Client: Which surface of the target does the binder cover?

Consultant: The target is a DUF4352 domain-containing protein from Streptomyces longwoodensis. The binder, an 88-residue minibinder, covers a patch made mostly of loops, including a stretch rich in glycine and serine, along with short pieces of strand and helix.

Client: The target sequence is MTAPPAAEAVKAQDGPLNLGAKVGVDDDTTPGLLASVQALSYTQPVKNIEAPTDSQGGDIWAAADVKVCNAGTADFSVSQFPWHLTYADGTNIEVTGSSGGDMPKPEFPMDRTVNPGNCARGKIAYPVPSSKRPEHLVYEPEGTEPIEWAIPKA

The starting binder is MTEEEAIEILREKFKEALREDVENPEDYDVKVKAQIGGYAPFIVIAHSKKTGRDYLTPLYVSVEEVEDILKNPKYQKAKEFLLNQINN

Folding the sequences together gives this model.
């Protein structure tokens, strides 16, 4: 009896992944596209940054450290936009769409093409309430199944 | 229309949106880019020449949808998201 090859992305697990777990993501519309996606850490609060504005929401900034590598043969674009936070009450917090300034460094790109064999890594800031902590960090690019990592309790 | 024509139409529409609703619209450069296998068909970038900050929104429309873009609720949502970042 031989073990089957293990090079396969698995979705539809019965719970979120632990931080650090890698997931392979492909896209039928782009031949040769294969991303290796990781959520690495979550920090709340981020220090040494001006508080979010009233319109941004939240009281404080949180940051996720994420990494996306091109494990395929086709170029693809990466962004902060497919990454969001979810809370036990069902609410979501998305990125503000703003980049640069005093955002935590190194900042995950808002828009970058990643060639085969290369990676993008960096921090994504979220304006969050100071009184509670999200349950999951979610990666959900358009047209794909969501991938969730558990955010450890404080 | 072509992707390049769609990009130029979208860029002009977002420039017009800034002219209508942003105090100093000349302080911003507007770019629209098509994505490669990415998270959205287009991304819109307003770059502040004054501060160096970027304000971005994904835009979830196809090239075909650009023909009647002002009536498209996806465009209206992206426009509101971008302007809110700049103005608030």
């Amino acid at each position: 009896m031989t073990a089957p090859p293990a090079a396969e992305a698995v979705k539809a697990q019965d719970g979120p992944l632990n931080l650090g777990a890698k997931v392979g993501v492909d896209d039928d519309t782009t031949p040769g596209l294969l991303a290796s996606v990781q959520a690495l850490s979550y920090t709340q609060p981020v220090k040494n940054i001006e508080a979010p504005t009233d319109s941004q929401g939240g009281d404080i900034w949180a940051a996720a450290d994420v990494k996306v590598c091109n494990a395929g043969t086709a170029d693809f674009s990466v962004s902060q936009f497919p990454w969001h936070l979810t809370y036990a009450d069902g609410t979501n917090i998305e990125v503000t769409g703003s980049s640069g300034g005093d955002m935590p460094k190194p900042e995950f790109p808002m828009d970058r093409t990643v060639n085969p064999g290369n990676c993008a890594r960096g921090k994504i800031a979220y304006p969050v309430p100071s009184s509670k902590r999200p349950e999951h960090l979610v990666y959900e690019p358009e047209g794909t199944e969501p991938i969730e990592w558990a955010i450890p309790k404080a | 229309m072509t992707e390049e024509e769609a990009i130029e139409i979208l860029r002009e529409k977002f420039k017009e949106a800034l002219r209508e609703d942003v105090e100093n619209p000349e302080d911003y450069d507007v770019k629209v880019k098509a994505q490669i296998g990415g998270y959205a068909p287009f991304i819109v970038i307003a770059h502040s020449k004054k501060t160096g900050r970027d304000y971005l929104t994904p835009l979830y429309v196809s090239v075909e949808e650009v023909e009647d873009i002002l009536k498209n609720p996806k465009y209206q949502k992206a426009k509101e998201f971008l302007l809110n970042q700049i103005n608030n």

Where do the answers about each replacement come from?

Consultant: Both the structures and the effects judged at their interfaces are computed, not measured. Each candidate is compared with the parent, the best binder up to that point.

Client: Take G37F with I43Y. The binder's loop residue Gly37 grazes the target's Asp27, Thr30, Leu33 and Phe76, and its strand residue Ile43 rests on the target's Phe81 and Asp111.

Consultant: This pair is expected to hurt. Phe37 packs on the target's Leu33 and Phe76, while Tyr43 hydrogen-bonds to Ser79 but leaves Asp111. The binder's Ile36 loses a hydrogen bond to the target's Ser77, so the added bulk may displace the loop.

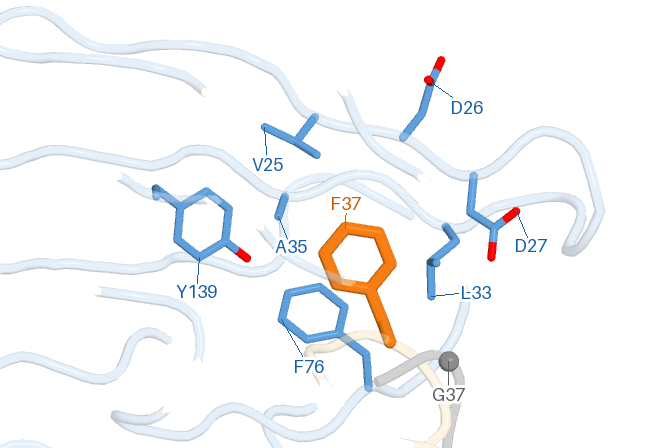
G37F near the target's Asp27, Leu33 and Phe76, with the old side chain gray, the new one orange and target residues blue. Each close-up shows one of several predicted models, with close polar atoms joined by dashes; the discussion ignores those that don't recur across predictions.

Client: What about K33F with P58V? Both are strand positions: Lys33 forms a salt bridge with the target's Asp111, and Pro58 sits against the target's Phe81.

Consultant: Predicted binding is greatly reduced, and no reliable pose emerges. Phenylalanine cannot form that salt bridge, which may contribute.

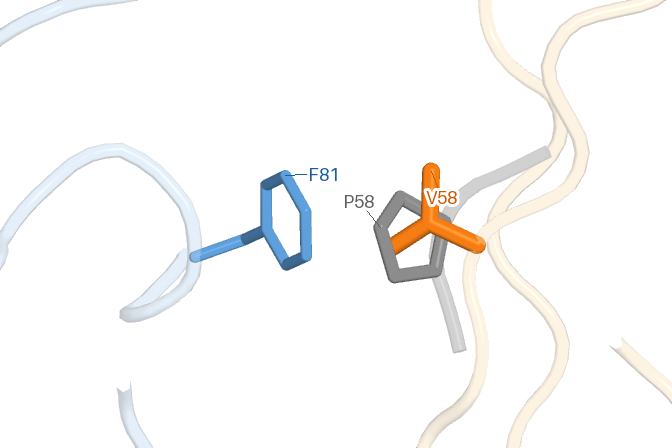
P58V beside the target's Phe81.

Client: And F81E with N88F? The binder's own Phe81, on its third helix, packs against the target's Phe81, Thr96 and Gly97. Its terminal Asn88 touches the target's Ser55 and bonds to it through the backbone.

Consultant: They are expected to hurt. Glu81 makes no lasting contact, and Phe88 touches Ser55 without the bond. A carboxylate is probably a poor partner for the target's aromatic ring.

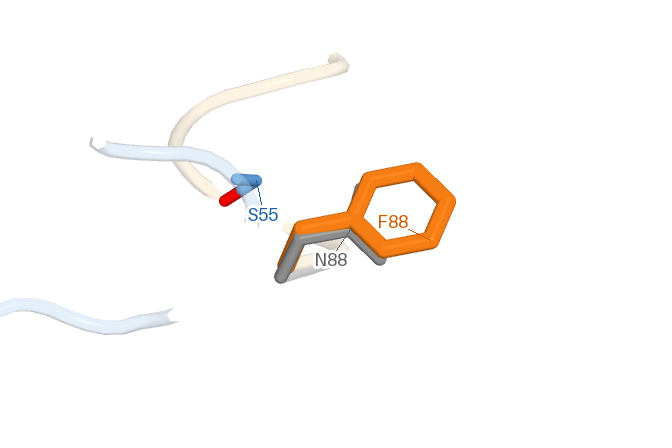
N88F beside the target's Ser55.

Client: Suppose F81I replaces that same binder ring, together with N84Q. Asn84, on the same helix, has no stable contact.

Consultant: Predicted binding is reduced. Ile81 fails to hold the target, and Gln84 only brushes its Ser55. Being hydrophobic seems insufficient at binder position 81.

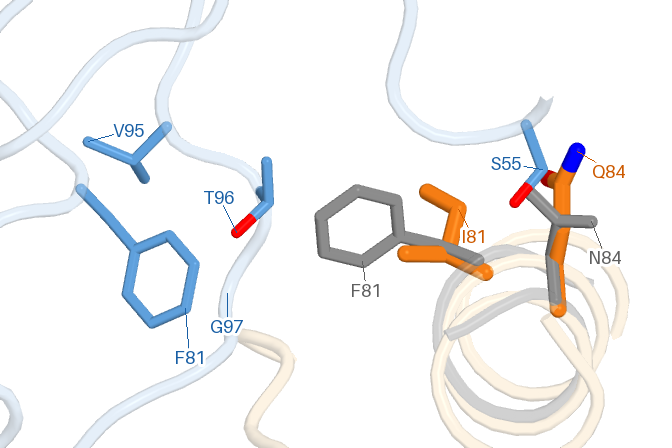
F81I and N84Q with the target's Ser55, Phe81, Thr96 and Gly97.

Client: How about K33Y with Q85N? Lys33 pairs with the target's Asp111. Gln85, on the third helix, lies on the target's Gly97 and hydrogen-bonds to the Thr96 and Ser98 backbone and the Ser98 side chain.

Consultant: Expect these to hurt badly. Tyr33 hardly reaches Asp111, and Asn85 bonds to the backbone of Thr96 and Gly97 but misses Ser98. The lost charge and the shorter amide could both matter.

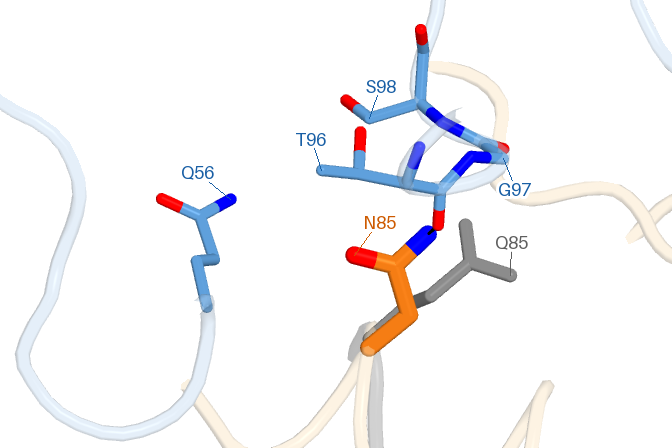
Q85N near the target's Thr96, Gly97 and Ser98.

Client: Consider Y60E with F81M. The binder's loop residue Tyr60 leans on the target's Glu142, and its Phe81 covers the target's Phe81, Thr96 and Gly97.

Consultant: Predicted binding is sharply reduced. Glu60 puts a negative charge near Glu142, probably repelling it, and flexible Met81 keeps none of the ring's contacts steadily.

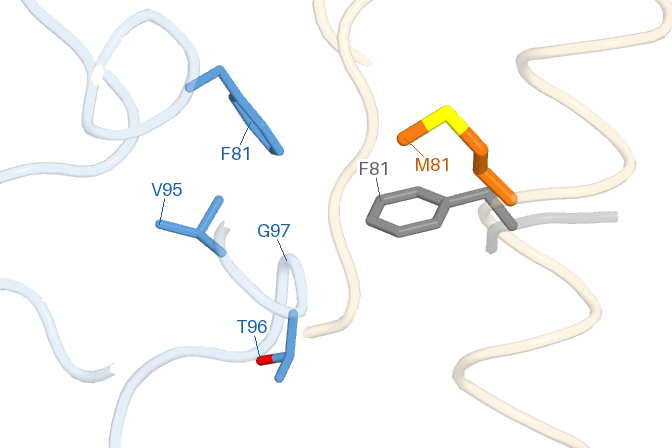
F81M facing the target's Phe81, Val95, Thr96 and Gly97.

Client: What happens with Y55E and T57P, in the binder's third strand? Tyr55 packs on the target's Ser98, and Thr57 skims the target's Phe81.

Consultant: They are expected to hurt severely, leaving no trustworthy pose. Proline lacks a backbone NH and may distort the strand that pairs with the target, though the glutamate could also be responsible.

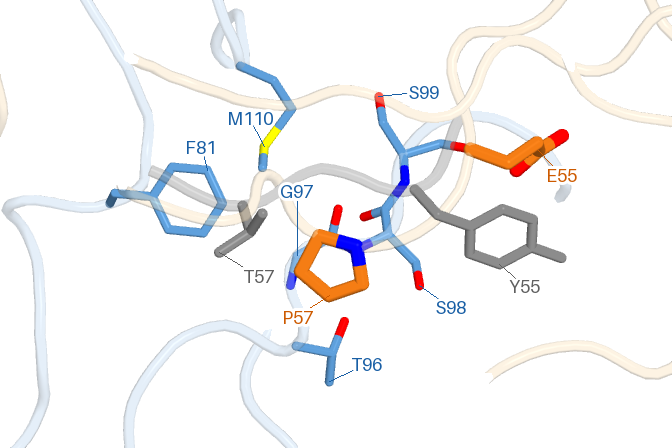
Y55E and T57P laid onto the parent's pose, near the target's Phe81, Gly97, Ser98 and Ser99.

Client: And D54F with F81L? Asp54, in that strand, pairs backbone to backbone with the target's Ser99, while the binder's Phe81 meets the target's Phe81, Thr96 and Gly97.

Consultant: Predicted binding is much reduced. Phe54 keeps the pairing, but Leu81 finds no firm contact, and the binder's Gln85 loses its bond to the target's Ser98 side chain. Leucine may lack the ring's reach and flat face.

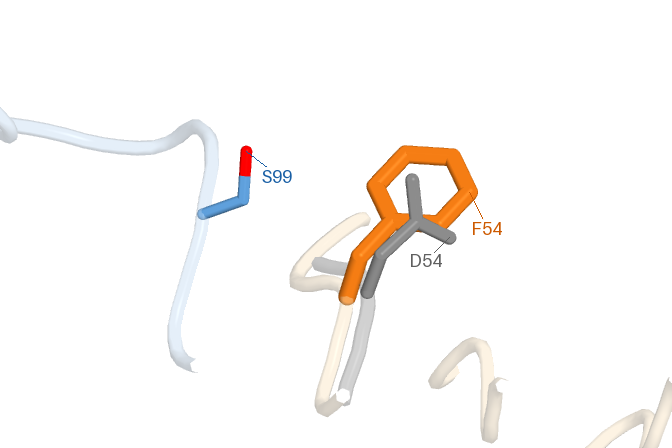
D54F beside the target's Ser99.

Client: What of P58R with Q85F? Pro58 touches the target's Phe81, and Gln85 bonds to its Thr96 and Ser98.

Consultant: The pair is expected to hurt a great deal, and the pose becomes uncertain. Phenylalanine cannot supply the amide's hydrogen bonds, and arginine may fit poorly against the target's ring.

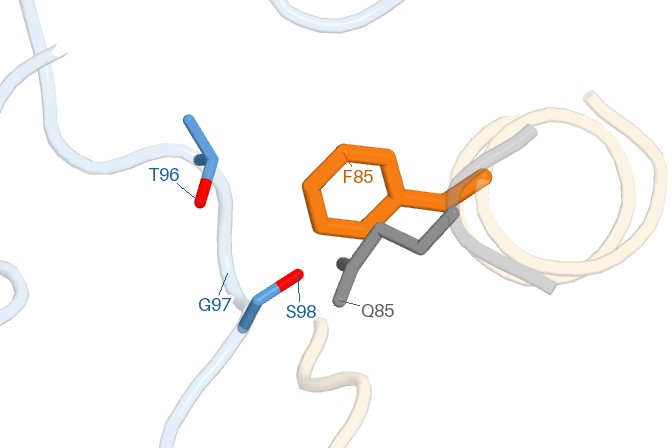
Q85F near the target's Thr96, Gly97 and Ser98.

Client: Take D54K with N84K. Asp54 has its backbone pairing with the target's Ser99, and Asn84 holds nothing steadily.

Consultant: Predicted binding is improved, so this candidate becomes the parent. Lys54 keeps the pairing, Lys84 packs on the target's Ser55 and bonds to its backbone, and the binder's Arg53 gains a bond to the Ser99 backbone. Lysine's reach may help, as may positive charge against an acidic target, but neither replacement can be credited alone.

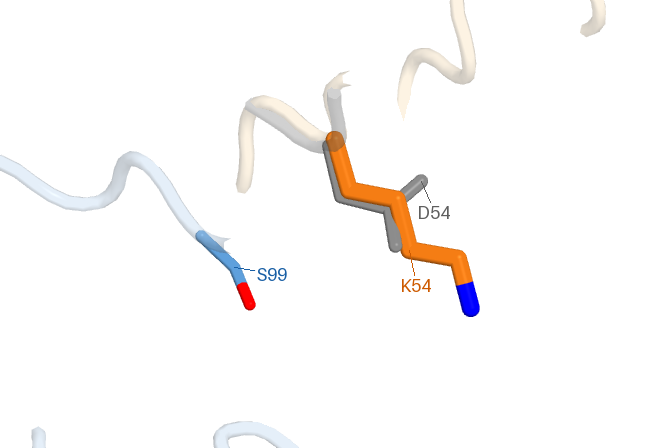
D54K beside the target's Ser99.

Client: What about L56Y? Leu56, in the third strand, packs on the target's Phe81 and Met110 and pairs with the Gly97 backbone.

Consultant: It is expected to help, and it is carried forward. Tyr56 retains those contacts and also packs on Gly97. Glycine leaves its backbone exposed, which probably suits a flat ring.

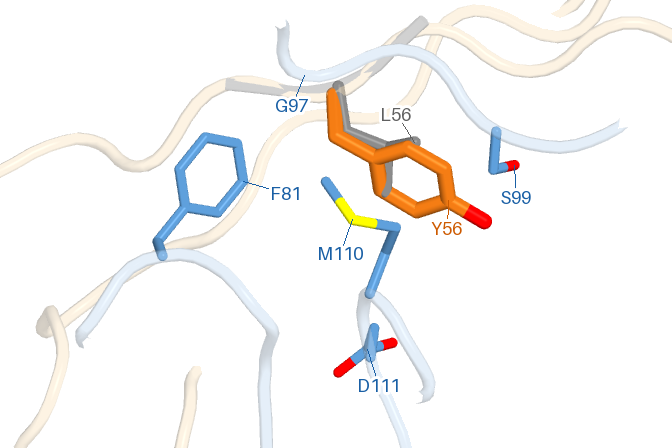
L56Y among the target's Phe81, Gly97 and Met110.

Client: And I36K? The loop residue Ile36 rests on the target's Asp75 and Phe76, and its backbone hydrogen-bonds to Ser77.

Consultant: Predicted binding is essentially unchanged, and the parent stays. Lys36 only grazes those residues, but the binder's Tyr39 gains a bond to the target's Met110 backbone, which may compensate.

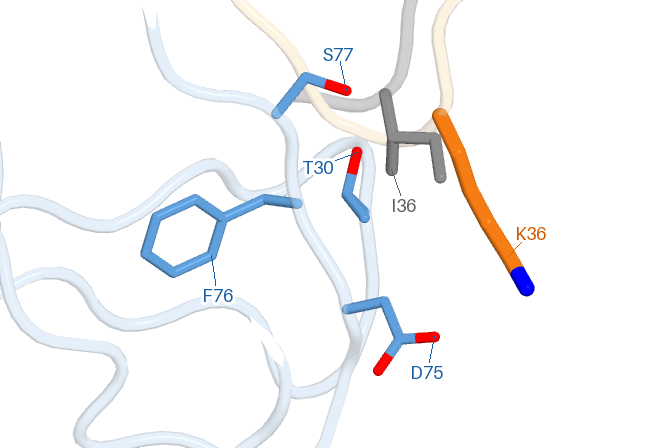
I36K near the target's Asp75, Phe76 and Ser77.

Client: Suppose it is I36V with P58N. Ile36 holds the target's Asp75, Phe76 and Ser77, and Pro58 meets the target's Phe81.

Consultant: These are expected to hurt. Both new residues keep the old contacts, although the binder's Gln35 loses a hydrogen bond to the target's Ser77. The contacts offer little further explanation.

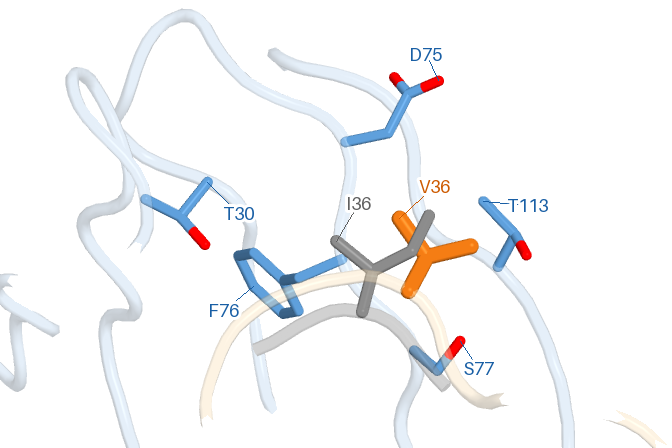
I36V near the target's Asp75, Phe76 and Ser77.

Client: How about K54Q with Q85L? Lys54 pairs with the target's Ser99 backbone, and Gln85 bonds to its Thr96 and Ser98.

Consultant: Predicted binding is drastically reduced, with no dependable pose. Leucine cannot make the glutamine's hydrogen bonds, though losing the positive charge may count too.

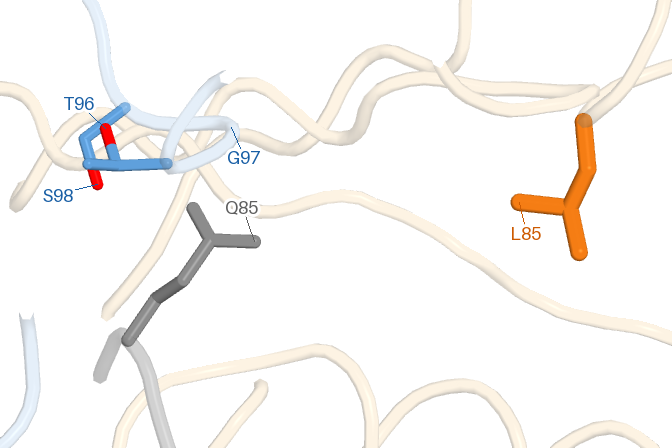
Q85L laid onto the parent's pose, near the target's Thr96, Gly97 and Ser98.

Client: And Y39T with T57Y? The loop residue Tyr39 now packs on the target's Ser77, Ser79 and Pro82, while Thr57 just brushes the target's Phe81.

Consultant: They are expected to hurt considerably. Thr39 touches the target's Glu142 instead, and Tyr57 adds no real contact. The binder's Gln35, Arg53 and Tyr55 also lose contacts, suggesting that it shifts without the ring at position 39.

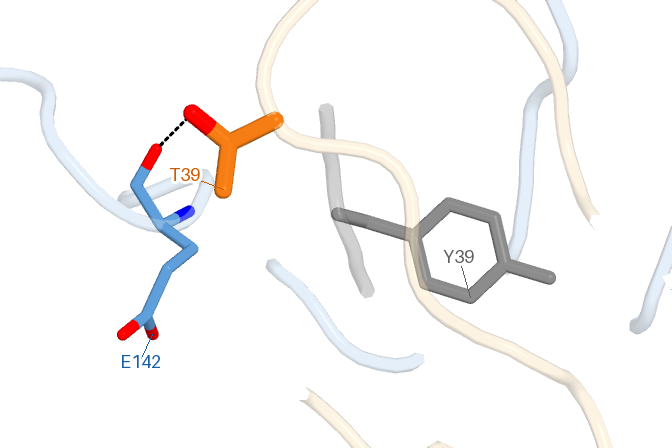
Y39T near the target's Glu142, with the old binder laid onto the new pose.

Client: What about G37N with Y55H? Gly37 lightly touches the target's Asp27, Thr30 and Leu33, and Tyr55 rests on its Ser98.

Consultant: Predicted binding is improved, and both are kept. Asn37 bonds to the target's Asp75 backbone and packs on Phe76, while His55 hydrogen-bonds to Ser98. Compact polar groups seem to suit these exposed partners, though their separate contributions are unknown.

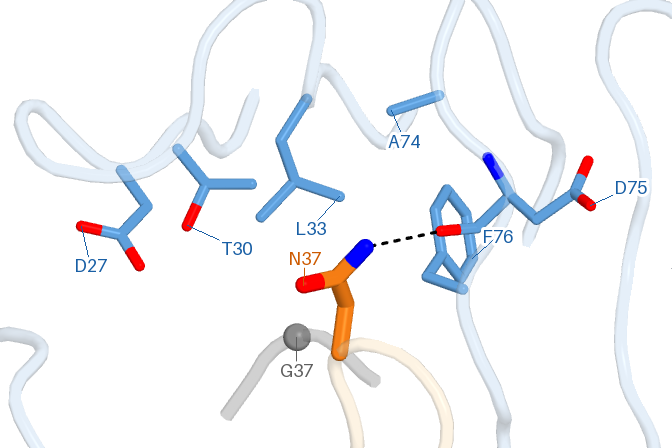
G37N near the target's Leu33, Asp75 and Phe76.

Client: Which binder comes out best overall?

Consultant: That last candidate, carrying G37N, D54K, Y55H, L56Y and N84K. Its predicted binding is greatly improved over the start, and its interface is modelled with confidence.

Its sequence is MTEEEAIEILREKFKEALREDVENPEDYDVKVKAQINGYAPFIVIAHSKKTGRKHYTPLYVSVEEVEDILKNPKYQKAKEFLLKQINN

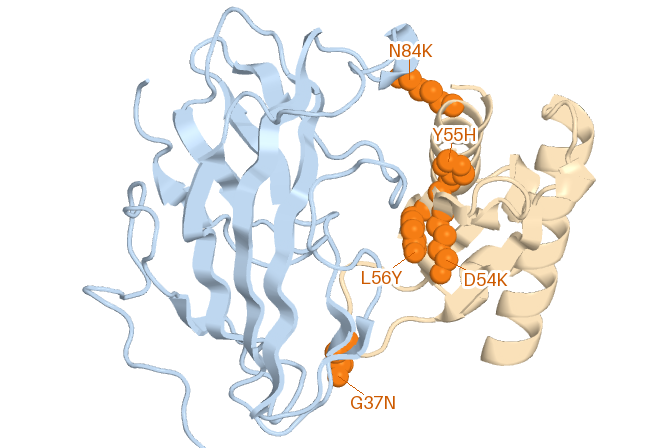
The final complex, with the target pale blue, the binder pale orange and side chains that differ from the start as orange spheres.

Client: So what does this target want from a binder?

Consultant: The predictions favor a strand that pairs with the target's Gly97 and Ser99 through binder positions 56 and 54. Around the target's Phe81, they favor the binder's aromatic Tyr39, Tyr56 and Phe81, supported by Ile43 and Pro58. Tyrosine at 56 is the only gain isolated by a single replacement.

Polar partners carry the rest: the binder's Gln85 and His55 at the target's Ser98, Asn37 at Asp75, Lys84 at Ser55, and Lys33 opposite Asp111. Binder position 54 favors lysine when Lys84 accompanies it, and position 36 tolerates lysine.

The predictions argue against losing the binder's rings at 39 or 81, changing Pro58, shortening Gln85 or making it hydrophobic, and swapping Lys33 for an aromatic. They also disfavor proline at 57, bulky rings at both 37 and 43, and an acid facing the target's Glu142. Each warning rests on paired replacements, so blame for any one residue remains an inference.